# Fitting a minibinder to SecB

The surface covered here, on the bacterial protein-export chaperone SecB, is a largely hydrophobic stretch of helix, flanked by a strand and loops and edged with charged side chains. The binder is an 81-residue protein with three helices. All structures and outcomes below are computed predictions, not measurements.

Target sequence: MADEAPAANGQAVDPNAPQFAPQAVYVKDVSYEAPGGPRIAPDAANPTINLNLNTSVTDLGGDLKEVVLTVRVEAQAAEKTAWLIELQQAGAFGIRNVPAADAQRLLGIFCPTYLLPYARQVVSDLLSKGGFPPFLLPPVNFEALFNQAAERAQQQQQQPQAPATPVN

Starting binder: NDDEKEEFKEFFEEQFDEFIKSLGLSPEFSKFFRKQFMEAFEENFDELYEEFEEYDDGDFDEDALEWLETFLAALDRLILQ

Predicted structure:
Amino acid sequence: MADEAPAANGQAVDPNAPQFAPQAVYVKDVSYEAPGGPRIAPDAANPTINLNLNTSVTDLGGDLKEVVLTVRVEAQAAEKTAWLIELQQAGAFGIRNVPAADAQRLLGIFCPTYLLPYARQVVSDLLSKGGFPPFLLPPVNFEALFNQAAERAQQQQQQPQAPATPVN
Amino acid sequence: NDDEKEEFKEFFEEQFDEFIKSLGLSPEFSKFFRKQFMEAFEENFDELYEEFEEYDDGDFDEDALEWLETFLAALDRLILQ
Repeated sequence: MADEAPAANGQAVDPNAPQFAPQAVYVKDVSYEAPGGPRIAPDAANPTINLNLNTSVTDLGGDLKEVVLTVRVEAQAAEKTAWLIELQQAGAFGIRNVPAADAQRLLGIFCPTYLLPYARQVVSDLLSKGGFPPFLLPPVNFEALFNQAAERAQQQQQQPQAPATPVN
Repeated sequence: NDDEKEEFKEFFEEQFDEFIKSLGLSPEFSKFFRKQFMEAFEENFDELYEEFEEYDDGDFDEDALEWLETFLAALDRLILQ
């Protein structure tokens, strides 16, 4: 037990204090498909957007966790795909001395909230480069998604249910 | 301009506090988490305010969650550089 750091004990770093911080943000995988290119003829002006989000967590070792926000967004016009983007937006987060329940909520709610604006920019950039009108991922209530996932895990333990996790 | 900065700061603190509450963290850890982020915010406020103005033109009452997400990303760019 390091019971005292010499001379700096008033505001000394507590080695048992909780630590939580983003360490890195990066894209693990991205695909962009626009089979017909940007259409000048304008049925594509009001596409139907289908958005699916998924969050996963992987232990990187040490005090690091990787959170991946997987985004699938597809624009359809006249029942054909105008564009499809699939993106794995990731971050490495340091977590140390955090109670397990708090860590689960940080990883499941805070971390995807933190990552979404990066994913939003990647999607926006790809569409700009593709010559399409802007589309921005909407804000997402990850608390609600976290609670839904917890409910499905509870129900799956009792009986299986519909597998897909809705977004929005 | 200084009045606009103070309004921005107060709005951010309100939104971040609501977000912290929504996380459902234990009270002791919630205090720690808030303190950590508010210190980073205060240390980098001028740079964050300038970046936010470039990104958003003052619609922060329209969608507080989107505003918070954008602001967290701006803070990350300043800290994780």

Each step changes the current lead, initially the starting binder, and is compared with it.

## Step 1: F29L, Q36F, T70F

The binder's Phe29 rests against SecB's Pro18, Val98, Asp102 and Leu106. Its Gln36 hydrogen-bonds to the backbone of target Phe20, and its Thr70 grazes target Pro117.

The variant is expected to be a weaker binder and is dropped. Leu29 loses target Leu106, and neither new phenylalanine settles against SecB, so the hydrogen bond may be surrendered for nothing.

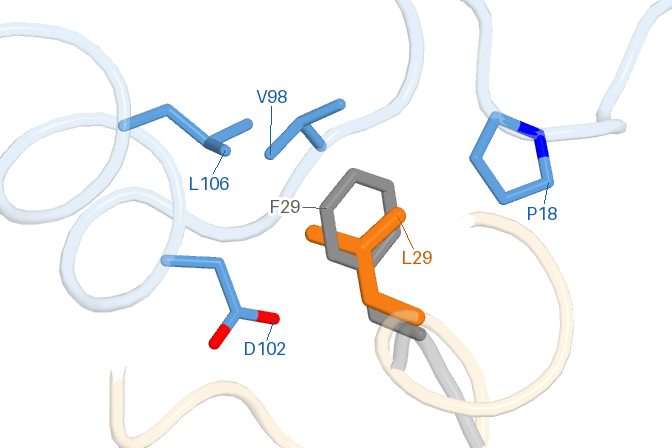
F29L beside target Pro18, Val98, Asp102 and Leu106, with the old side chain gray, the new one orange and target residues blue. In every panel, a dashed line is a polar contact in that particular model; some don't hold up in repeat predictions, and the text doesn't count them.

## Step 2: F29L, L80E

F29L returns, alongside a change to binder Leu80, which lies against SecB's Pro22 and Gln23.

The pair is predicted to be harmless, and the lead stays. Leu29 keeps only target Pro18 and Asp102, while Glu80 disengages, suggesting that the lost contacts are dispensable.

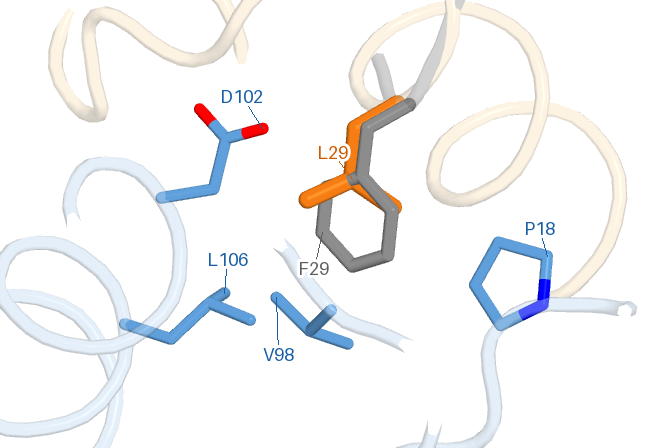
F29L with target Pro18, Val98, Asp102 and Leu106.

## Step 3: F29M, F33M, E69D, D76F

Besides Phe29, this changes binder Phe33, which covers SecB's Phe20, Leu106 and Phe110. Binder Glu69 salt-bridges to target Arg120 and contacts Pro117, Pro139 and Val140, while binder Asp76 hydrogen-bonds to target Tyr114 and Tyr118.

This design is predicted to bind more tightly and becomes the current lead. The methionines preserve most of the packing, Asp69 keeps just the salt bridge, and Phe76 meets target Phe110 and Tyr114. An aromatic ring plausibly suits those neighbors, though no change is isolated.

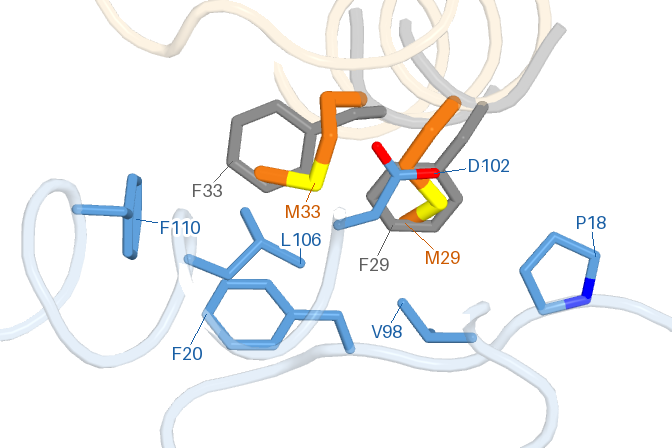
F29M and F33M with target Pro18, Phe20, Val98, Asp102, Leu106 and Phe110.

## Step 4: F19Y, L25F, F37L, F76M

Binder Phe19, Phe37 and Phe76 all touch SecB's Phe110, and binder Leu25 sits against its Asp102 and Leu106.

The set is computed to be unfavorable and is discarded. Phe25 adds target Arg105, but Tyr19 loses target Thr113, Leu37 only skims Phe110, and Met76 lacks the backbone hydrogen bond to target Tyr114. Looser packing around Phe110 may be responsible.

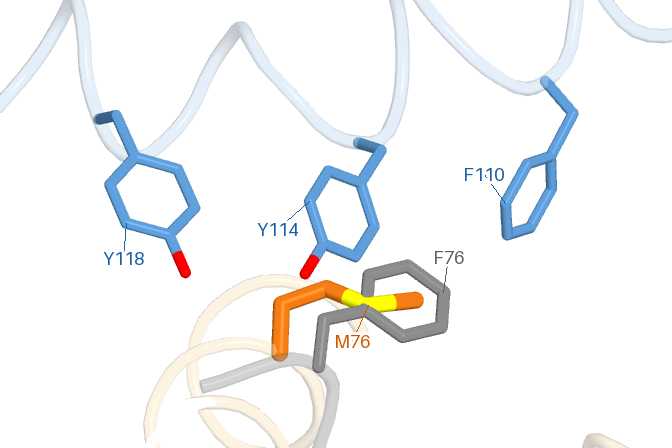
F76M with target Phe110, Tyr114 and Tyr118.

## Step 5: L23Y, F32S, Q36L

Binder Leu23 contacts SecB's Ile109 and Phe110, its backbone bonding to Arg105. Binder Phe32 covers target Pro18 and Gln19, and Gln36 bonds to target Phe20.

A much weaker binder is expected, so the lead stands. Tyr23 retains the contacts, Ser32 trades packing for a hydrogen bond to target Pro18, and Leu36 hardly reaches SecB. Losing the large hydrophobic side chain at 32 is a plausible cost.

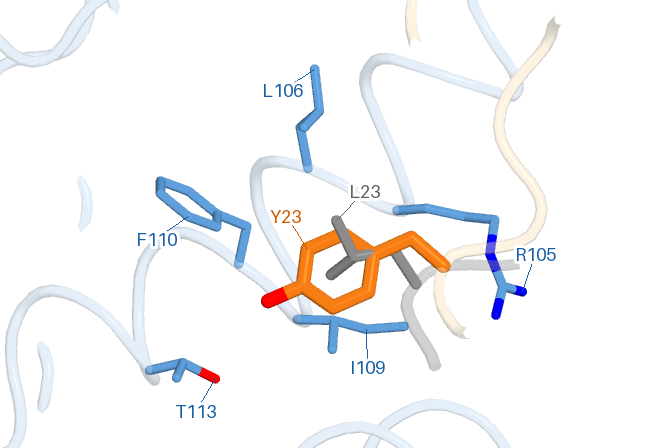
L23Y with target Arg105, Leu106, Ile109, Phe110 and Thr113.

## Step 6: L23M, Q36F, F41L, L65A

Binder Leu23 and Gln36 start with those same partners. Phe41 is off the interface, and Leu65 touches SecB's Pro139.

Predicted binding is essentially unchanged, as is the lead. Met23 and Ala65 keep their predecessors' partners, while Phe36 brushes target Phe20 and Ala21. The hydrogen bond from Gln36 appears expendable.

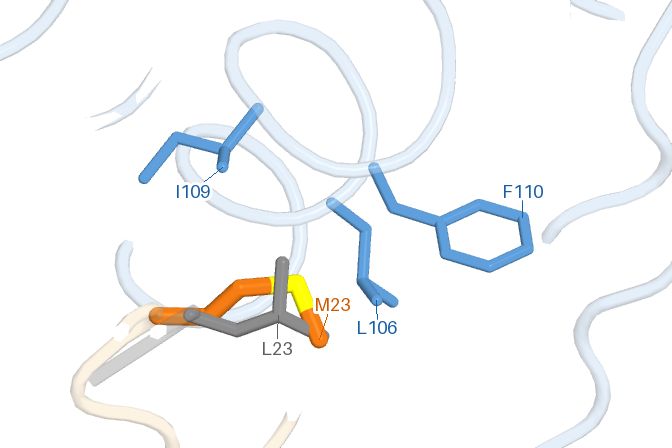
L23M with target Leu106, Ile109 and Phe110.

## Step 7: F32L, R77P, L80R

Binder Phe32 covers SecB's Pro18 and Gln19, Arg77 grazes its Tyr114 and Tyr118, and Leu80 meets its Pro22, Gln23 and Val25.

These changes are computed to be neutral and are not kept. Leu32 still holds target Pro18, perhaps enough hydrophobic cover, while Pro77 and Arg80 make only glancing contact.

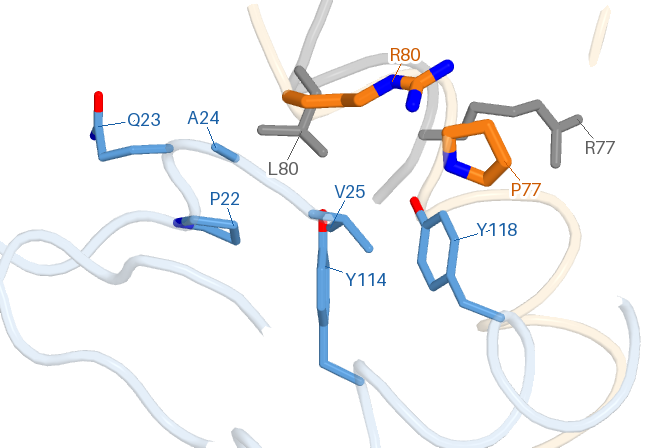
L80R and R77P with target Pro22, Gln23, Ala24, Val25, Tyr114 and Tyr118.

## Step 8: L23M, F32N, Q36E, A73D

Binder Leu23, Phe32 and Gln36 change again, joined by Ala73, which sits against SecB's Pro117.

The variant is predicted to bind more weakly and is set aside. Met23 keeps its contacts, but Asn32 scarcely reaches target Pro18, Glu36 disengages, and Asp73 puts a charge against Pro117. Polar groups probably fit these nonpolar spots poorly.

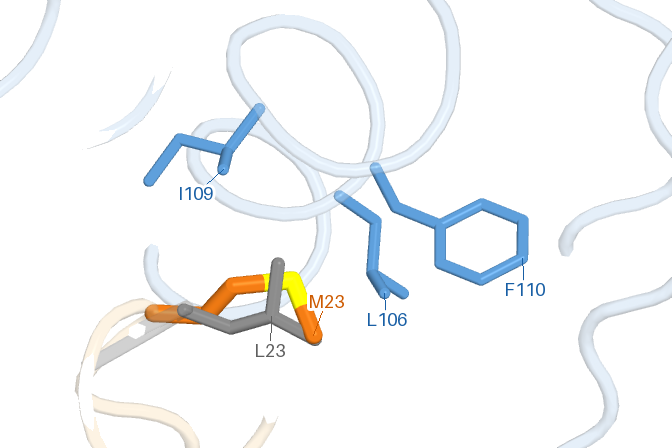
L23M with target Leu106, Ile109 and Phe110.

## Step 9: L25Y, L65H, D69Y, F76L

Binder Leu25 contacts SecB's Asp102 and Leu106, Leu65 its Pro139, Asp69 its Arg120, and Phe76 its Phe110 and Tyr114.

The combination is predicted to be very harmful, leaving the lead in place. The complex cannot be modelled reliably, so contacts offer no explanation, although tyrosine cannot supply Asp69's charge.

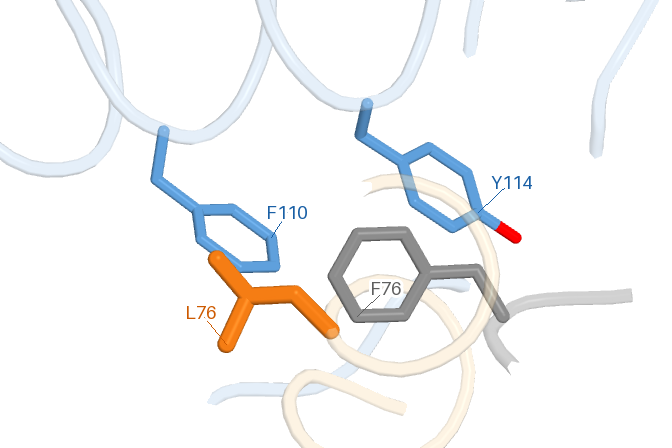
F76L with target Phe110 and Tyr114, the variant overlaid on the earlier design's pose.

## Step 10: L23M, Q36F, G58Q

Binder Leu23 lies against SecB's Ile109 and Phe110, Gln36 bonds to its Phe20, and Gly58 occupies a loop off the interface.

The result is expected to be a stronger binder and takes over as the current lead. Met23 keeps the same partners, and Phe36 now nestles against target Pro22 and Phe110, plausibly extending the hydrophobic interface. Step 6 also contained both changes without a gain, so their surroundings seem to matter, even though Gln58 stays clear of SecB.

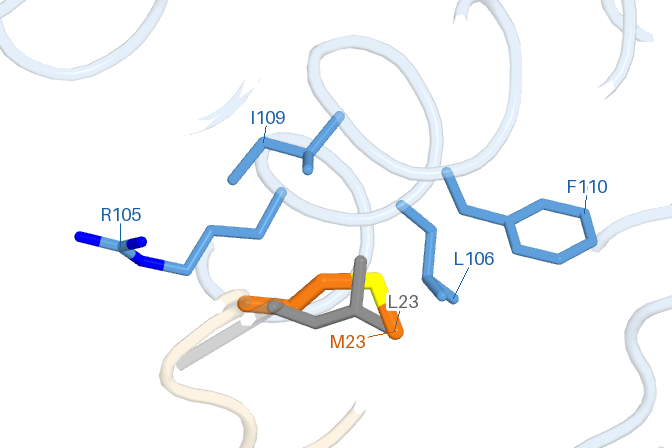
L23M with target Arg105, Leu106, Ile109 and Phe110.

## Step 11: L25T, F32W, D69N

Binder Leu25 touches SecB's Asp102 and Leu106, Phe32 spans its Pro18 to Phe20, and Asp69 pairs with its Arg120.

Binding is predicted to be far weaker, and the lead holds. Trp32 still covers target Pro18 and Phe20, but Thr25 loses Leu106 and neutral Asn69 forfeits the salt bridge. Either loss could matter.

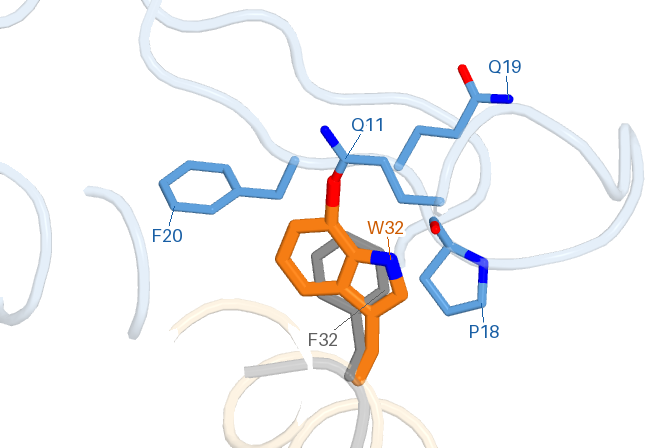
F32W with target Gln11, Pro18, Gln19 and Phe20.

## Step 12: M23L, F41L, F60G, I79M

Binder Met23 contacts SecB's Arg105, Ile109 and Phe110, and Ile79 skims its Tyr114. Binder Phe41 and Phe60 lie outside the interface.

This set is computed to be unfavorable and is dropped. Leu23 keeps the same partners and Met79 drifts off, which explains little. Removing the phenylalanines might unsettle the binder's fold.

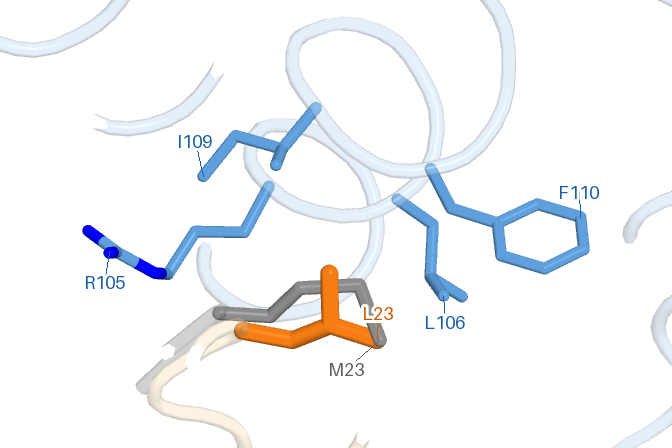
M23L with target Arg105, Leu106, Ile109 and Phe110.

## Step 13: L48Q, R77K

Binder Leu48 has no lasting contact with SecB, and Arg77 brushes its Tyr118.

The pair is predicted to be very harmful and is not adopted. Lys77 brushes the same tyrosine, while binder Phe36 loses target Pro22 and Phe76 loses a backbone bond to Tyr118. Polar Gln48 may disturb the binder's internal packing.

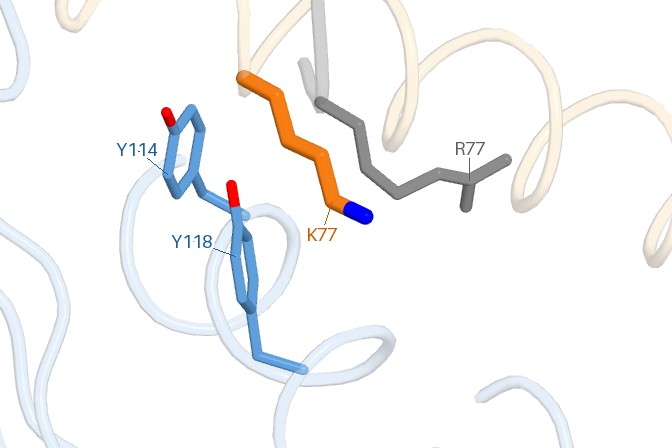
R77K with target Tyr114 and Tyr118, the old binder overlaid on the new pose.

## Step 14: Y55W, R77K

Arg77, lightly touching SecB's Tyr118, changes again, now with binder Tyr55, which is off the interface.

This pair is predicted to be helpful and gives the new current lead. Lys77 leans on target Pro117, while Trp55 remains off the interface, so the credit is uncertain. The comparison does point to L48Q as the likely problem in step 13.

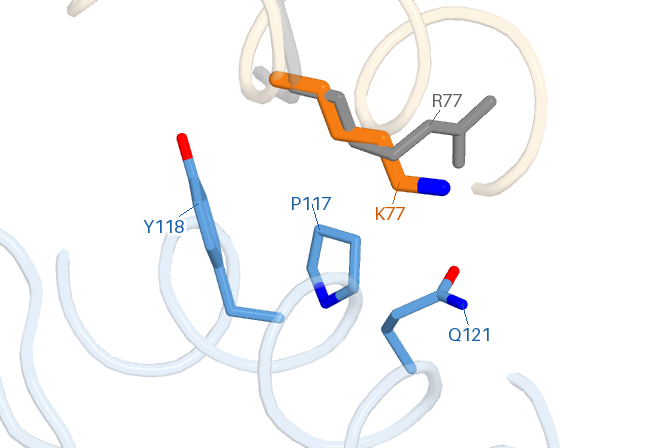
R77K with target Pro117, Tyr118 and Gln121.

## Step 15: L25I, E28D, F76L

Binder Leu25 meets SecB's Asp102 and Leu106, and Glu28 grazes its Pro18. Binder Phe76 covers target Phe110, Thr113 and Tyr114, with backbone bonds to Tyr114 and Tyr118.

The variant is expected to be a much weaker binder and is discarded. Ile25 keeps its partners and Asp28 disengages. Leu76 loses target Phe110, Thr113 and both bonds, while binder Phe36 also slips off Phe110. Leucine may be too small to hold this cluster together.

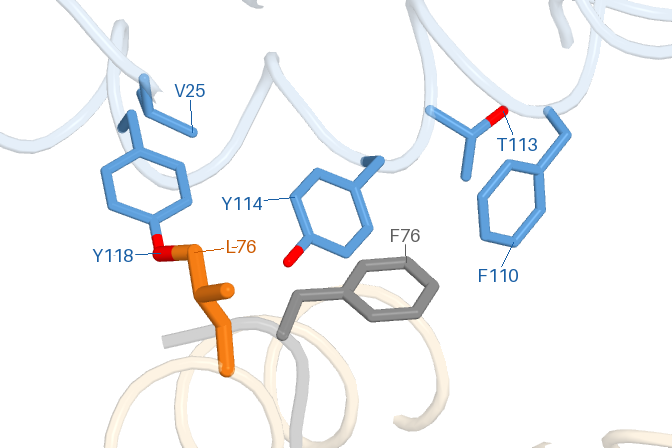
F76L with target Val25, Phe110, Thr113, Tyr114 and Tyr118.

## What SecB asks of a binder

The best design comes from step 14 and is predicted to bind far more tightly than the start, with a confidently modelled interface. It carries L23M, F29M, F33M, Q36F, Y55W, G58Q, E69D, D76F and R77K.

Final binder: NDDEKEEFKEFFEEQFDEFIKSMGLSPEMSKFMRKFFMEAFEENFDELYEEFEEWDDQDFDEDALEWLDTFLAALFKLILQ

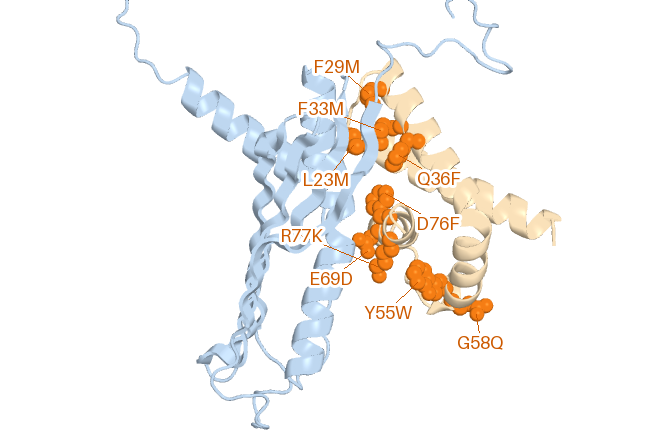
The final complex, with SecB pale blue, the binder pale orange and side chains that differ from the start as orange spheres.

The predictions favor surrounding SecB's Phe110 with hydrophobic side chains: phenylalanines at binder positions 19, 36, 37 and 76, and methionines at 23 and 33. Binder Leu25 and Met29 cover target Leu106, and position 32 suits phenylalanine or leucine against target Pro18. At the edges, they favor keeping an acid at binder position 69 for target Arg120, and binder Ser26 hydrogen-bonded to target Asp102. Binder position 80 tolerates either charge.

Because changes came in groups, the warnings are inferences. The predictions argue against replacing binder Leu25, swapping Phe76 for leucine or methionine, removing the charge at 69, or placing polar side chains at 32, 48 or 73.